# Interface mutations in a nanobody against an Asp23/Gls24 family protein

The target was an Asp23/Gls24 family envelope stress response protein from Mollicutes.

Target sequence: MFFVSTIDEFVVQTIREAVITVPGVVGLANFSANNKKDLSTNDIHKAIEFVIDKNIQHFKIHVILLYGVNILDILKEIQIRIKYELEKNFKNNIEHKVDVIVEDLI

Starting nanobody, numbered sequentially: QVQLQESGGGLVQAGGSLRLSCAASGSGSDFRFMGWYRQAPGKEREFVATISRIGSTYYADSVKGRFTISRDNAKNTVYLQMNSLKPEDTAVYYCAVKSLYLGSGGGLFPYWGQGTQVTVSS

Modelled complex:
Amino acid sequence: MFFVSTIDEFVVQTIREAVITVPGVVGLANFSANNKKDLSTNDIHKAIEFVIDKNIQHFKIHVILLYGVNILDILKEIQIRIKYELEKNFKNNIEHKVDVIVEDLI
Amino acid sequence: QVQLQESGGGLVQAGGSLRLSCAASGSGSDFRFMGWYRQAPGKEREFVATISRIGSTYYADSVKGRFTISRDNAKNTVYLQMNSLKPEDTAVYYCAVKSLYLGSGGGLFPYWGQGTQVTVSS
């Protein structure tokens, strides 16, 4: 059984800042967008999916990256930063699974 | 399982045109990036073109201006219009579906089709 839970808004905005400052990140992507003009978003809530199942927190973030850069290195950096913020703001016993998804390259 | 079915290859004279198609289907259907790669005998597989779910296009320099990639999201189908073909375009063309995704269970993983032969005679 899966429940959608809320993360503290301060933590969410801290994560937003940590992600958008990674070199190579153009911005956040609205995962529900159906066209290019609607893809970019400043609203992190349109770019994340967060689900808790028992002791596992699944965090997904959708991003837009620069074309022609080392995509894997950028994704790893994003993942590391998000995991750090989640682990810092949640007590032990919770596993954080962080997925980083590229929606477009610019 | 993603299944990719290419069509449209064949023999054509230099200066001619061909249109490749590839329909994608299957469970775990993440078709955010669809594209084409090609492999000539004795060479490594090389990038040709990619198109994102949103319609952004990316081309190898060797095909820019001659090839056009497009997609029909309703059919999960990607197309490659190849114009002004040259003998050096001769290769097996592979459809690819690629998720640029990093998760706790893995990294990037492309799916490949079986390939379709394109032969350009002089």

All structures were computed, so every effect on binding described here is a prediction rather than a measurement.

## The CDR loops along the target strand

The first candidate, S52K/L102F/G103V, was predicted to be severely damaging. In the starting design, which served as the template, CDR2 residue S52 hydrogen-bonded to target D104. In CDR3, L102 lay against target helix residues L75, K76 and Q79 while its backbone paired with target strand residue V100. All three mutations added bulk, which may have caused crowding, but the candidate could not be placed reliably enough to tell.

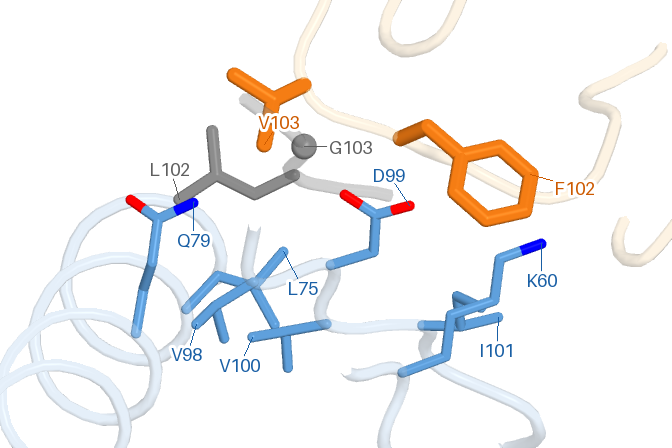
L102F/G103V laid onto the template's pose near target L75, Q79 and V100, with old side chains in gray, new ones in orange and target residues in blue. The close-ups each come from a single predicted structure, whose polar contacts are dashed; the discussion ignores those that don't recur across predictions.

R32Y/F33I/Y58F/S104K also came out far behind in the prediction. In the template's CDR1, R32 formed a salt bridge with target E103 and F33 covered target V102 through L105, while Y58 in CDR2 hydrogen-bonded to target D104 and the L105 backbone. The mutations removed the charge, ring and hydroxyl suited to those roles. No dependable complex emerged, leaving their separate costs unknown.

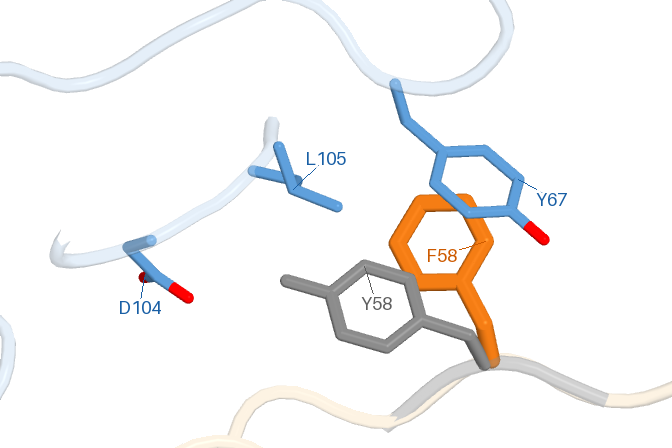
Y58F laid onto the template's pose beside target Y67, D104 and L105.

I54V/Y101T/G103T was computed to be favorable and became the template. In CDR2, V54 kept isoleucine's contacts with target N35, K36 and L39, exchanging N34 for D104. T101 gave up tyrosine's hydrogen bond to target D99 but still touched I101. Where glycine had made only glancing contact, T103 rested against target D99 and formed a backbone hydrogen bond to Q79. Binder L108 also reached target L72. Threonine favors extended backbones, so the two new ones may have suited a loop running alongside a strand.

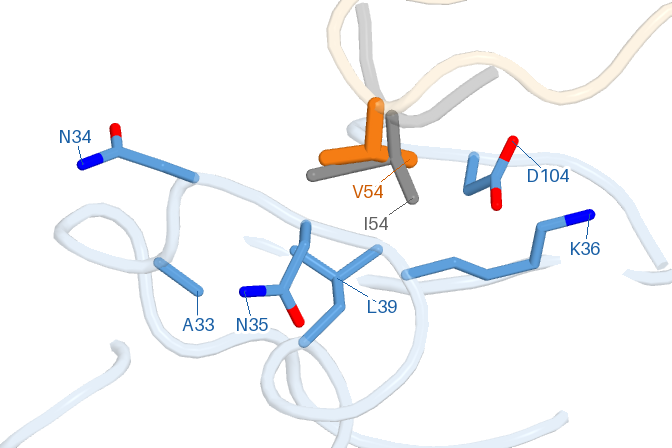
I54V among target N34, N35, K36, L39 and D104.

F33W/L102T was predicted to be highly damaging. W33 hydrogen-bonded to the target V102 backbone, but that residue's backbone pairing with binder L100 disappeared. T102 gained a hydrogen bond to target Q79 while losing leucine's contact with K76 and its backbone bond to V100. The new polar contacts apparently could not compensate for unfastening CDR3 from the strand.

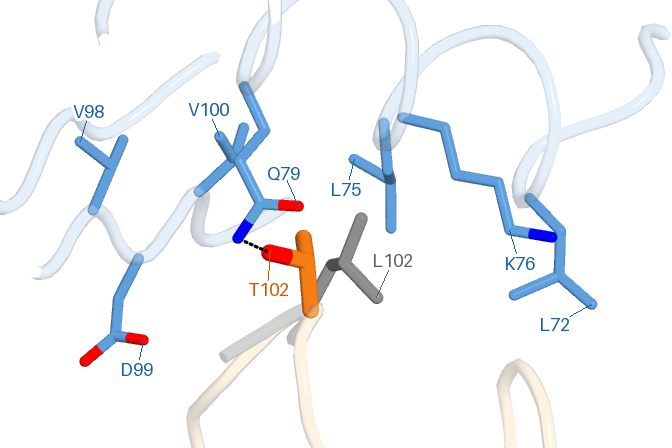
L102T beside target L75, K76, Q79 and V100.

## CDR2 and the two ends of the strand

Y58N/K98L came out ahead in the prediction, and both mutations entered the template. N58 still touched target Y67 but lost tyrosine's contact with target L105 and its hydrogen bonds to D104 and the L105 backbone. Neither lysine nor leucine at CDR3 position 98 engaged the target consistently. The contacts therefore did not explain the gain.

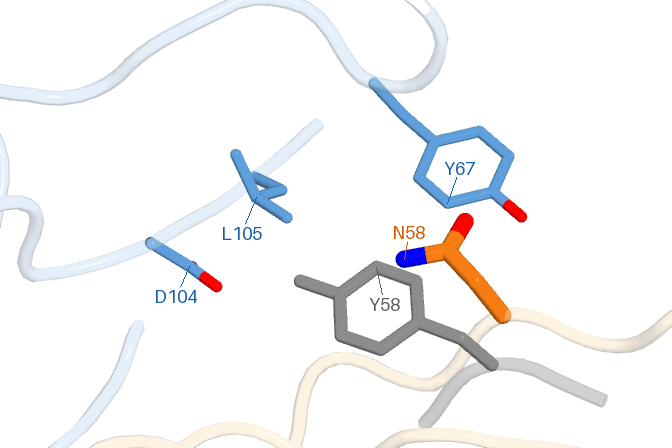
Y58N beside target Y67, D104 and L105.

S52G/S56Q/T103S/S104T was computed to be strongly unfavorable. Glycine removed the bond from S52 to target D104, and Q56 replaced serine's bonds to target K36 and D104 with one to the E103 backbone. In CDR3, S103 bonded to target D99 in place of Q79, while T104 preserved backbone pairing with target V98. One plausible cost was that the carboxylate of target D104 had lost both of its serine partners.

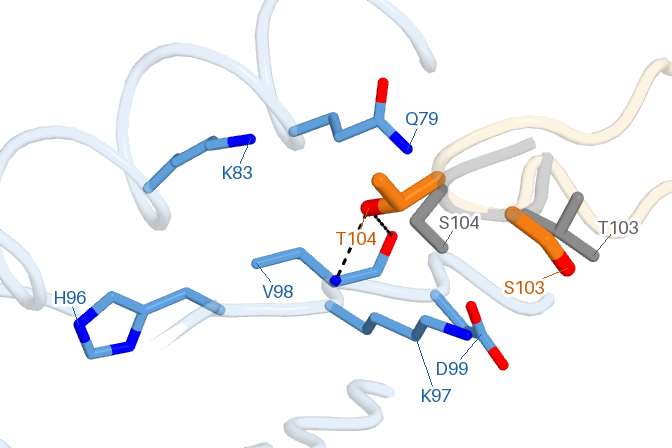
T103S/S104T near target Q79, K97, V98 and D99.

The next candidate, R32F/S56I/L102R/S104P, fell far behind in the prediction. It had no trustworthy binding orientation, so any explanation rested on the template. Hydrophobic residues replaced the polar partners of target E103 and D104, and arginine brought a positive charge toward target L75 and K76. Proline, which has no backbone amide hydrogen, may also have disturbed the pairing between binder position 104 and target V98.

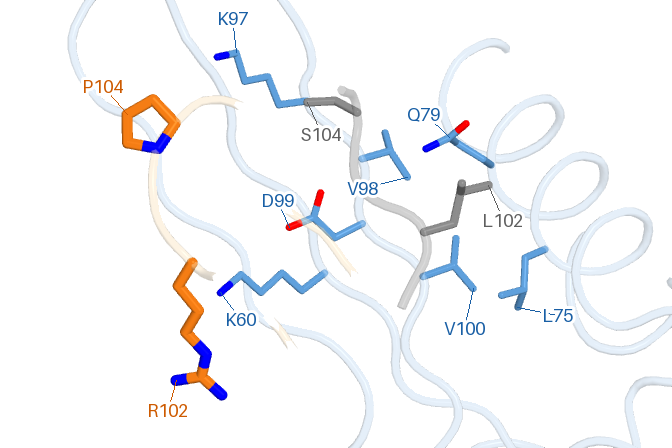
L102R/S104P laid onto the template's pose near target L75, Q79, K97 and V98.

For S52G/S56Y/L100V/L102N, the computed effect was again very unfavorable. The CDR2 serines that had bonded to target D104 were both gone, a shorter side chain replaced the leucine beside target V102, and a polar amide replaced the leucine against the helix. Both polar and nonpolar contacts may have suffered, although the modelled complex was too uncertain to show how.

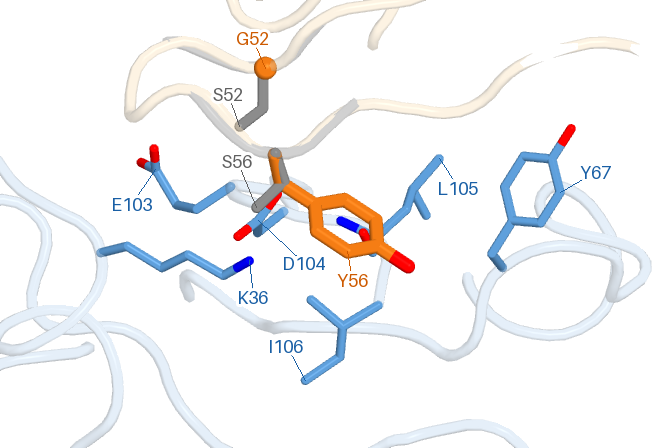
S52G/S56Y laid onto the template's pose near target K36, E103 and D104.

## CDR3 between strand and helix

S99A/L100V/L102F was predicted to be severely damaging. The binder shifted along the strand: its V100 paired with target V100 instead of V102, and its F102 paired with target V98 instead of V100, setting the ring against target I82, K83 and L86. Despite new contacts elsewhere, CDR2 lost the bonds from S52 to target D104 and from S56 to target K36. The altered register seemed to accommodate CDR3 at the expense of CDR2.

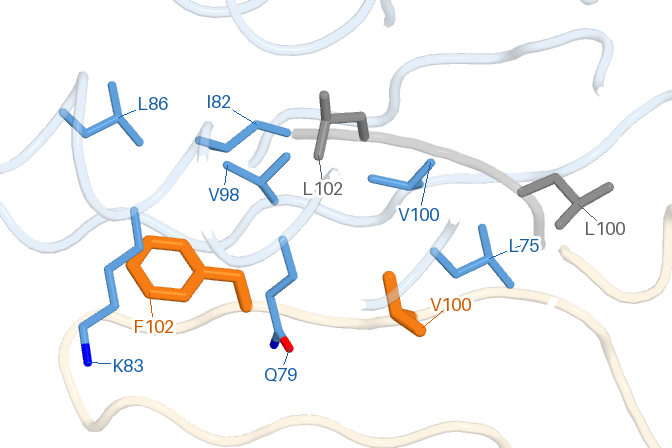
L100V/L102F near target L75, Q79, I82, K83 and L86, with the old binder laid onto the new pose.

N58F/T101Y/L102A came out behind in the prediction. F58 added contact with target L105, and Y101 touched target I101 as threonine had. A102 retained the backbone bond to target V100 and contact with L75, but no longer reached K76 or Q79. Binder S104 also lost its backbone bond to target D99. Reduced coverage of the helix may have outweighed anything the aromatic rings supplied.

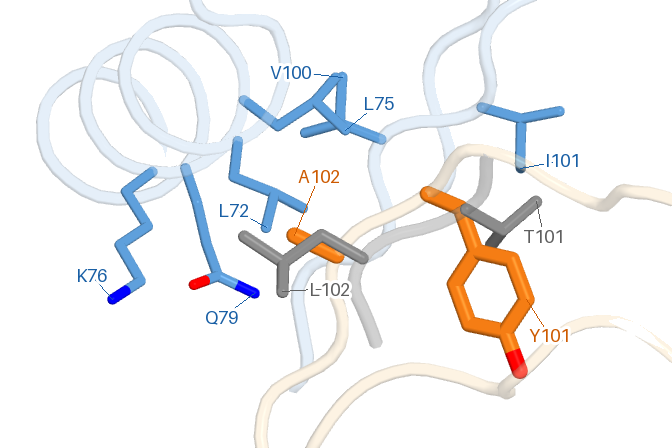
T101Y/L102A beside target L75, K76, Q79 and I101.

L102V/S104R was likewise computed to be unfavorable. Like alanine, V102 held on to target L75 and V100 but fell short of K76 and Q79. R104 formed a salt bridge with target E95, yet gave up serine's contact with target K97 and its backbone bonds to V98 and D99. Binder T101 also parted from target I101. The ion pair was apparently a poor exchange for a close fit along the strand and helix.

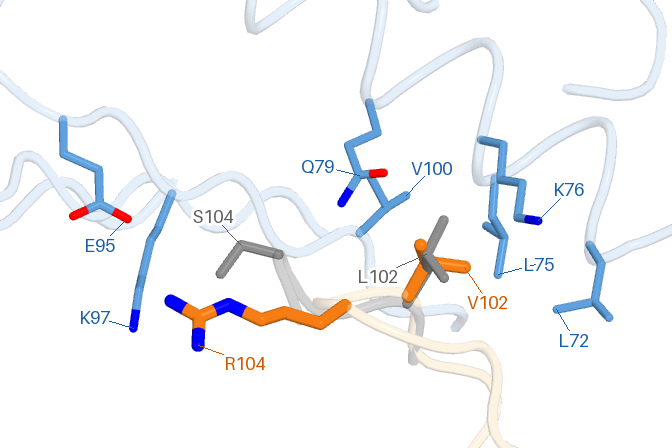
L102V/S104R with target L75, K76, Q79, E95 and K97.

## The rim of the interface

G28T/S99N/G105E/P110A was predicted to be advantageous and became the template. Position 28 in CDR1 and positions 99 and 110 in CDR3 made no persistent target contact afterward, and E105 only grazed target K97. Binder L108 gained contact with target I71, while S104 lost its backbone bond to target D99. Attraction between glutamate and lysine, or a change in loop shape, might have helped, but the contacts offered no clear explanation.

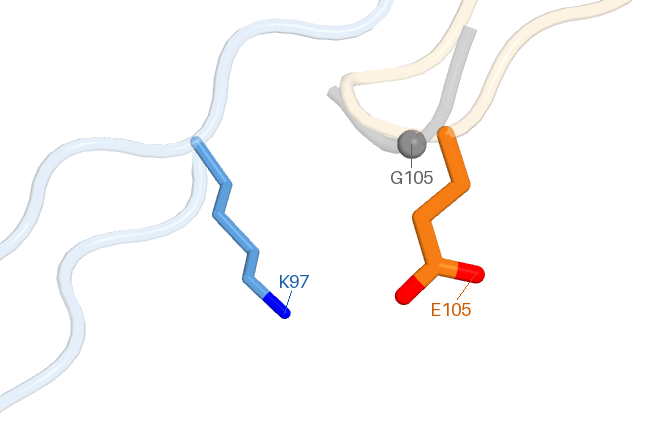
G105E near target K97.

## The CDR3 leucines and the CDR2 contacts

L100D/L102R came out far behind this template in the prediction. The two leucines had paired through their backbones with target V102 and V100, respectively. D100 made no lasting contact, and R102 merely brushed target V100. The bonds from binder S56 to target K36 and from T103 to target Q79 also vanished. Charged groups are costly to remove from water, which probably made them poor partners for this largely nonpolar surface.

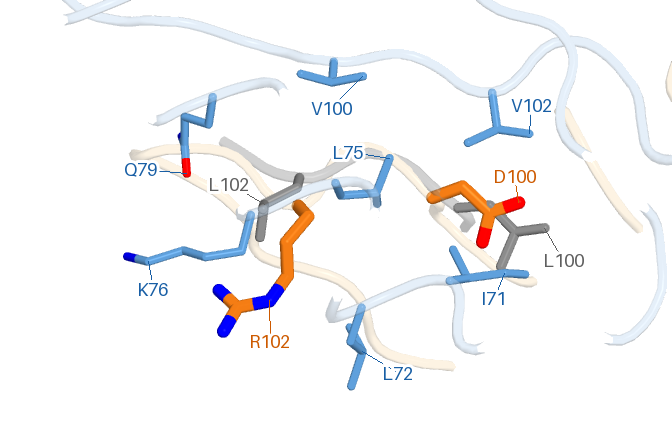
L100D/L102R near target I71, L75, V100 and V102.

R32H/V54Q/L100F/L102Y was computed to be strongly unfavorable. Both aromatic residues preserved backbone pairing and touched more of the target, F100 adding I71 and L105, and Y102 adding L72. However, H32 offered target E103 only a hydrogen bond in place of a salt bridge. Q54 bonded to the target K36 backbone but left N35, and binder R53 lost its bond to the target A33 backbone. Those losses may have mattered more than the added hydrophobic contact.

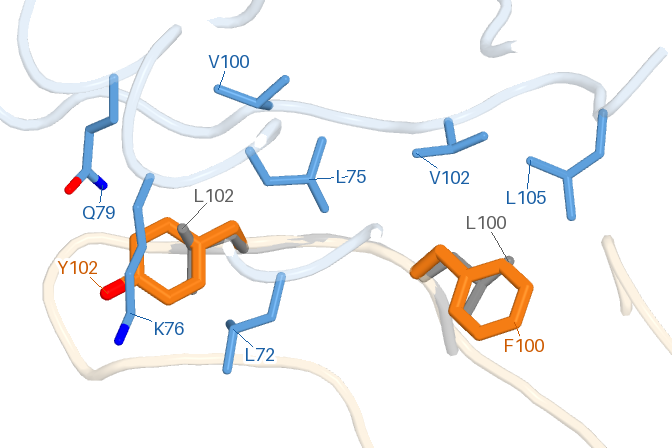
L100F/L102Y among target L72, L75, V102 and L105.

With S52G/L102Y, the predicted effect was also highly damaging. Y102 again kept leucine's contacts and added target L72, and binder N58, L100 and L108 each gained an interaction. Yet G52 could not replace serine's bond to target D104, and S56 lost its bond to target K36. Disruption of the CDR2 polar network was a reasonable explanation, although a cost from tyrosine itself could not be excluded.

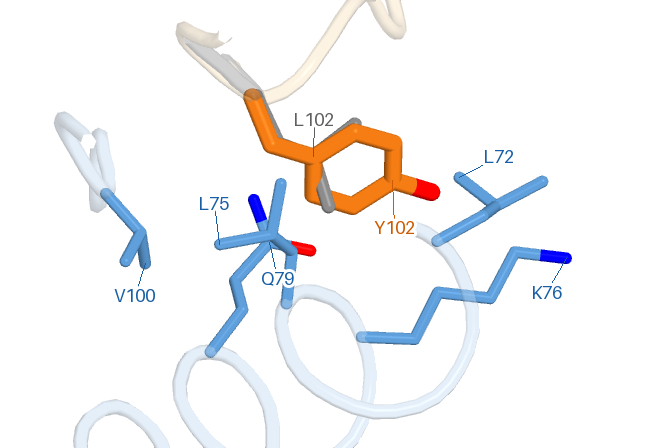
L102Y beside target L72, L75, K76, Q79 and V100.

N58Y/T101Y/T103G, which restored three starting residues, came out behind in the prediction. Y58 recovered its bonds to target D104 and the L105 backbone, and Y101 regained contact with target D99. G103 kept the backbone bond to target Q79 but no longer touched D99, and binder L108 separated from target I71. Glycine may have loosened CDR3, though the contacts alone did not account for the result.

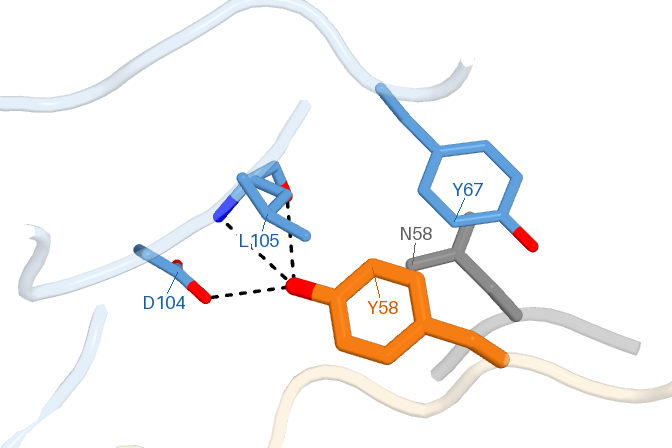
N58Y beside target Y67, D104 and L105.

## What the target wants from a binder

The best design carried G28T/I54V/Y58N/K98L/S99N/Y101T/G103T/G105E/P110A. It came out far ahead of the starting nanobody in the prediction, and its interface was modelled with confidence.

Final sequence: QVQLQESGGGLVQAGGSLRLSCAASGSTSDFRFMGWYRQAPGKEREFVATISRVGSTNYADSVKGRFTISRDNAKNTVYLQMNSLKPEDTAVYYCAVLNLTLTSEGGLFAYWGQGTQVTVSS

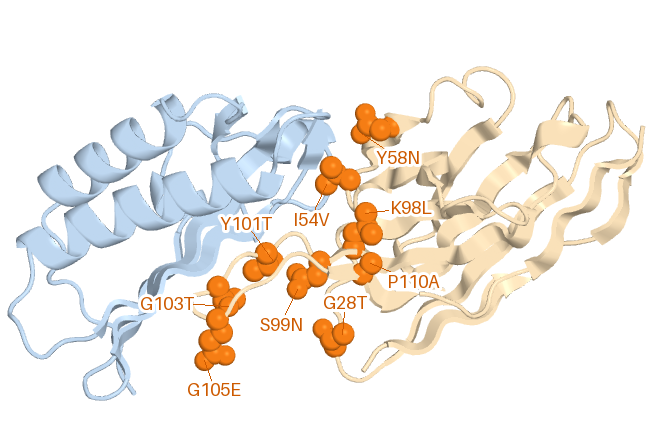
The whole final complex, with the target in pale blue, the binder in pale orange and the side chains that differ from the start as orange spheres.

The predictions favored a CDR3 that ran along the target strand, with binder L100 paired to target V102 and binder L102 to target V100. Leucine at 102 also covered target L75, K76 and Q79. Every candidate with a smaller, polar, charged or aromatic residue there fell behind, although each carried other mutations too. The favored loop had threonines at 101 and 103, and a hydrophobic L108 against target I71 and L72.

Around target E103 and D104, the predictions favored complementary charges and small hydrogen-bond donors: binder R32 and R53 for the glutamate, and S52 and S56 for the aspartate. Beside them, the aromatic F33 covered the end of the target strand, while the compact V54 and N58 met target L39 and Y67, respectively.

The changes to avoid, according to these models, were those that put charges at binder positions 100 and 102, removed the CDR2 serines, or broke or shifted the strand pairing. Extra contacts elsewhere did not rescue predicted binding once those features were lost.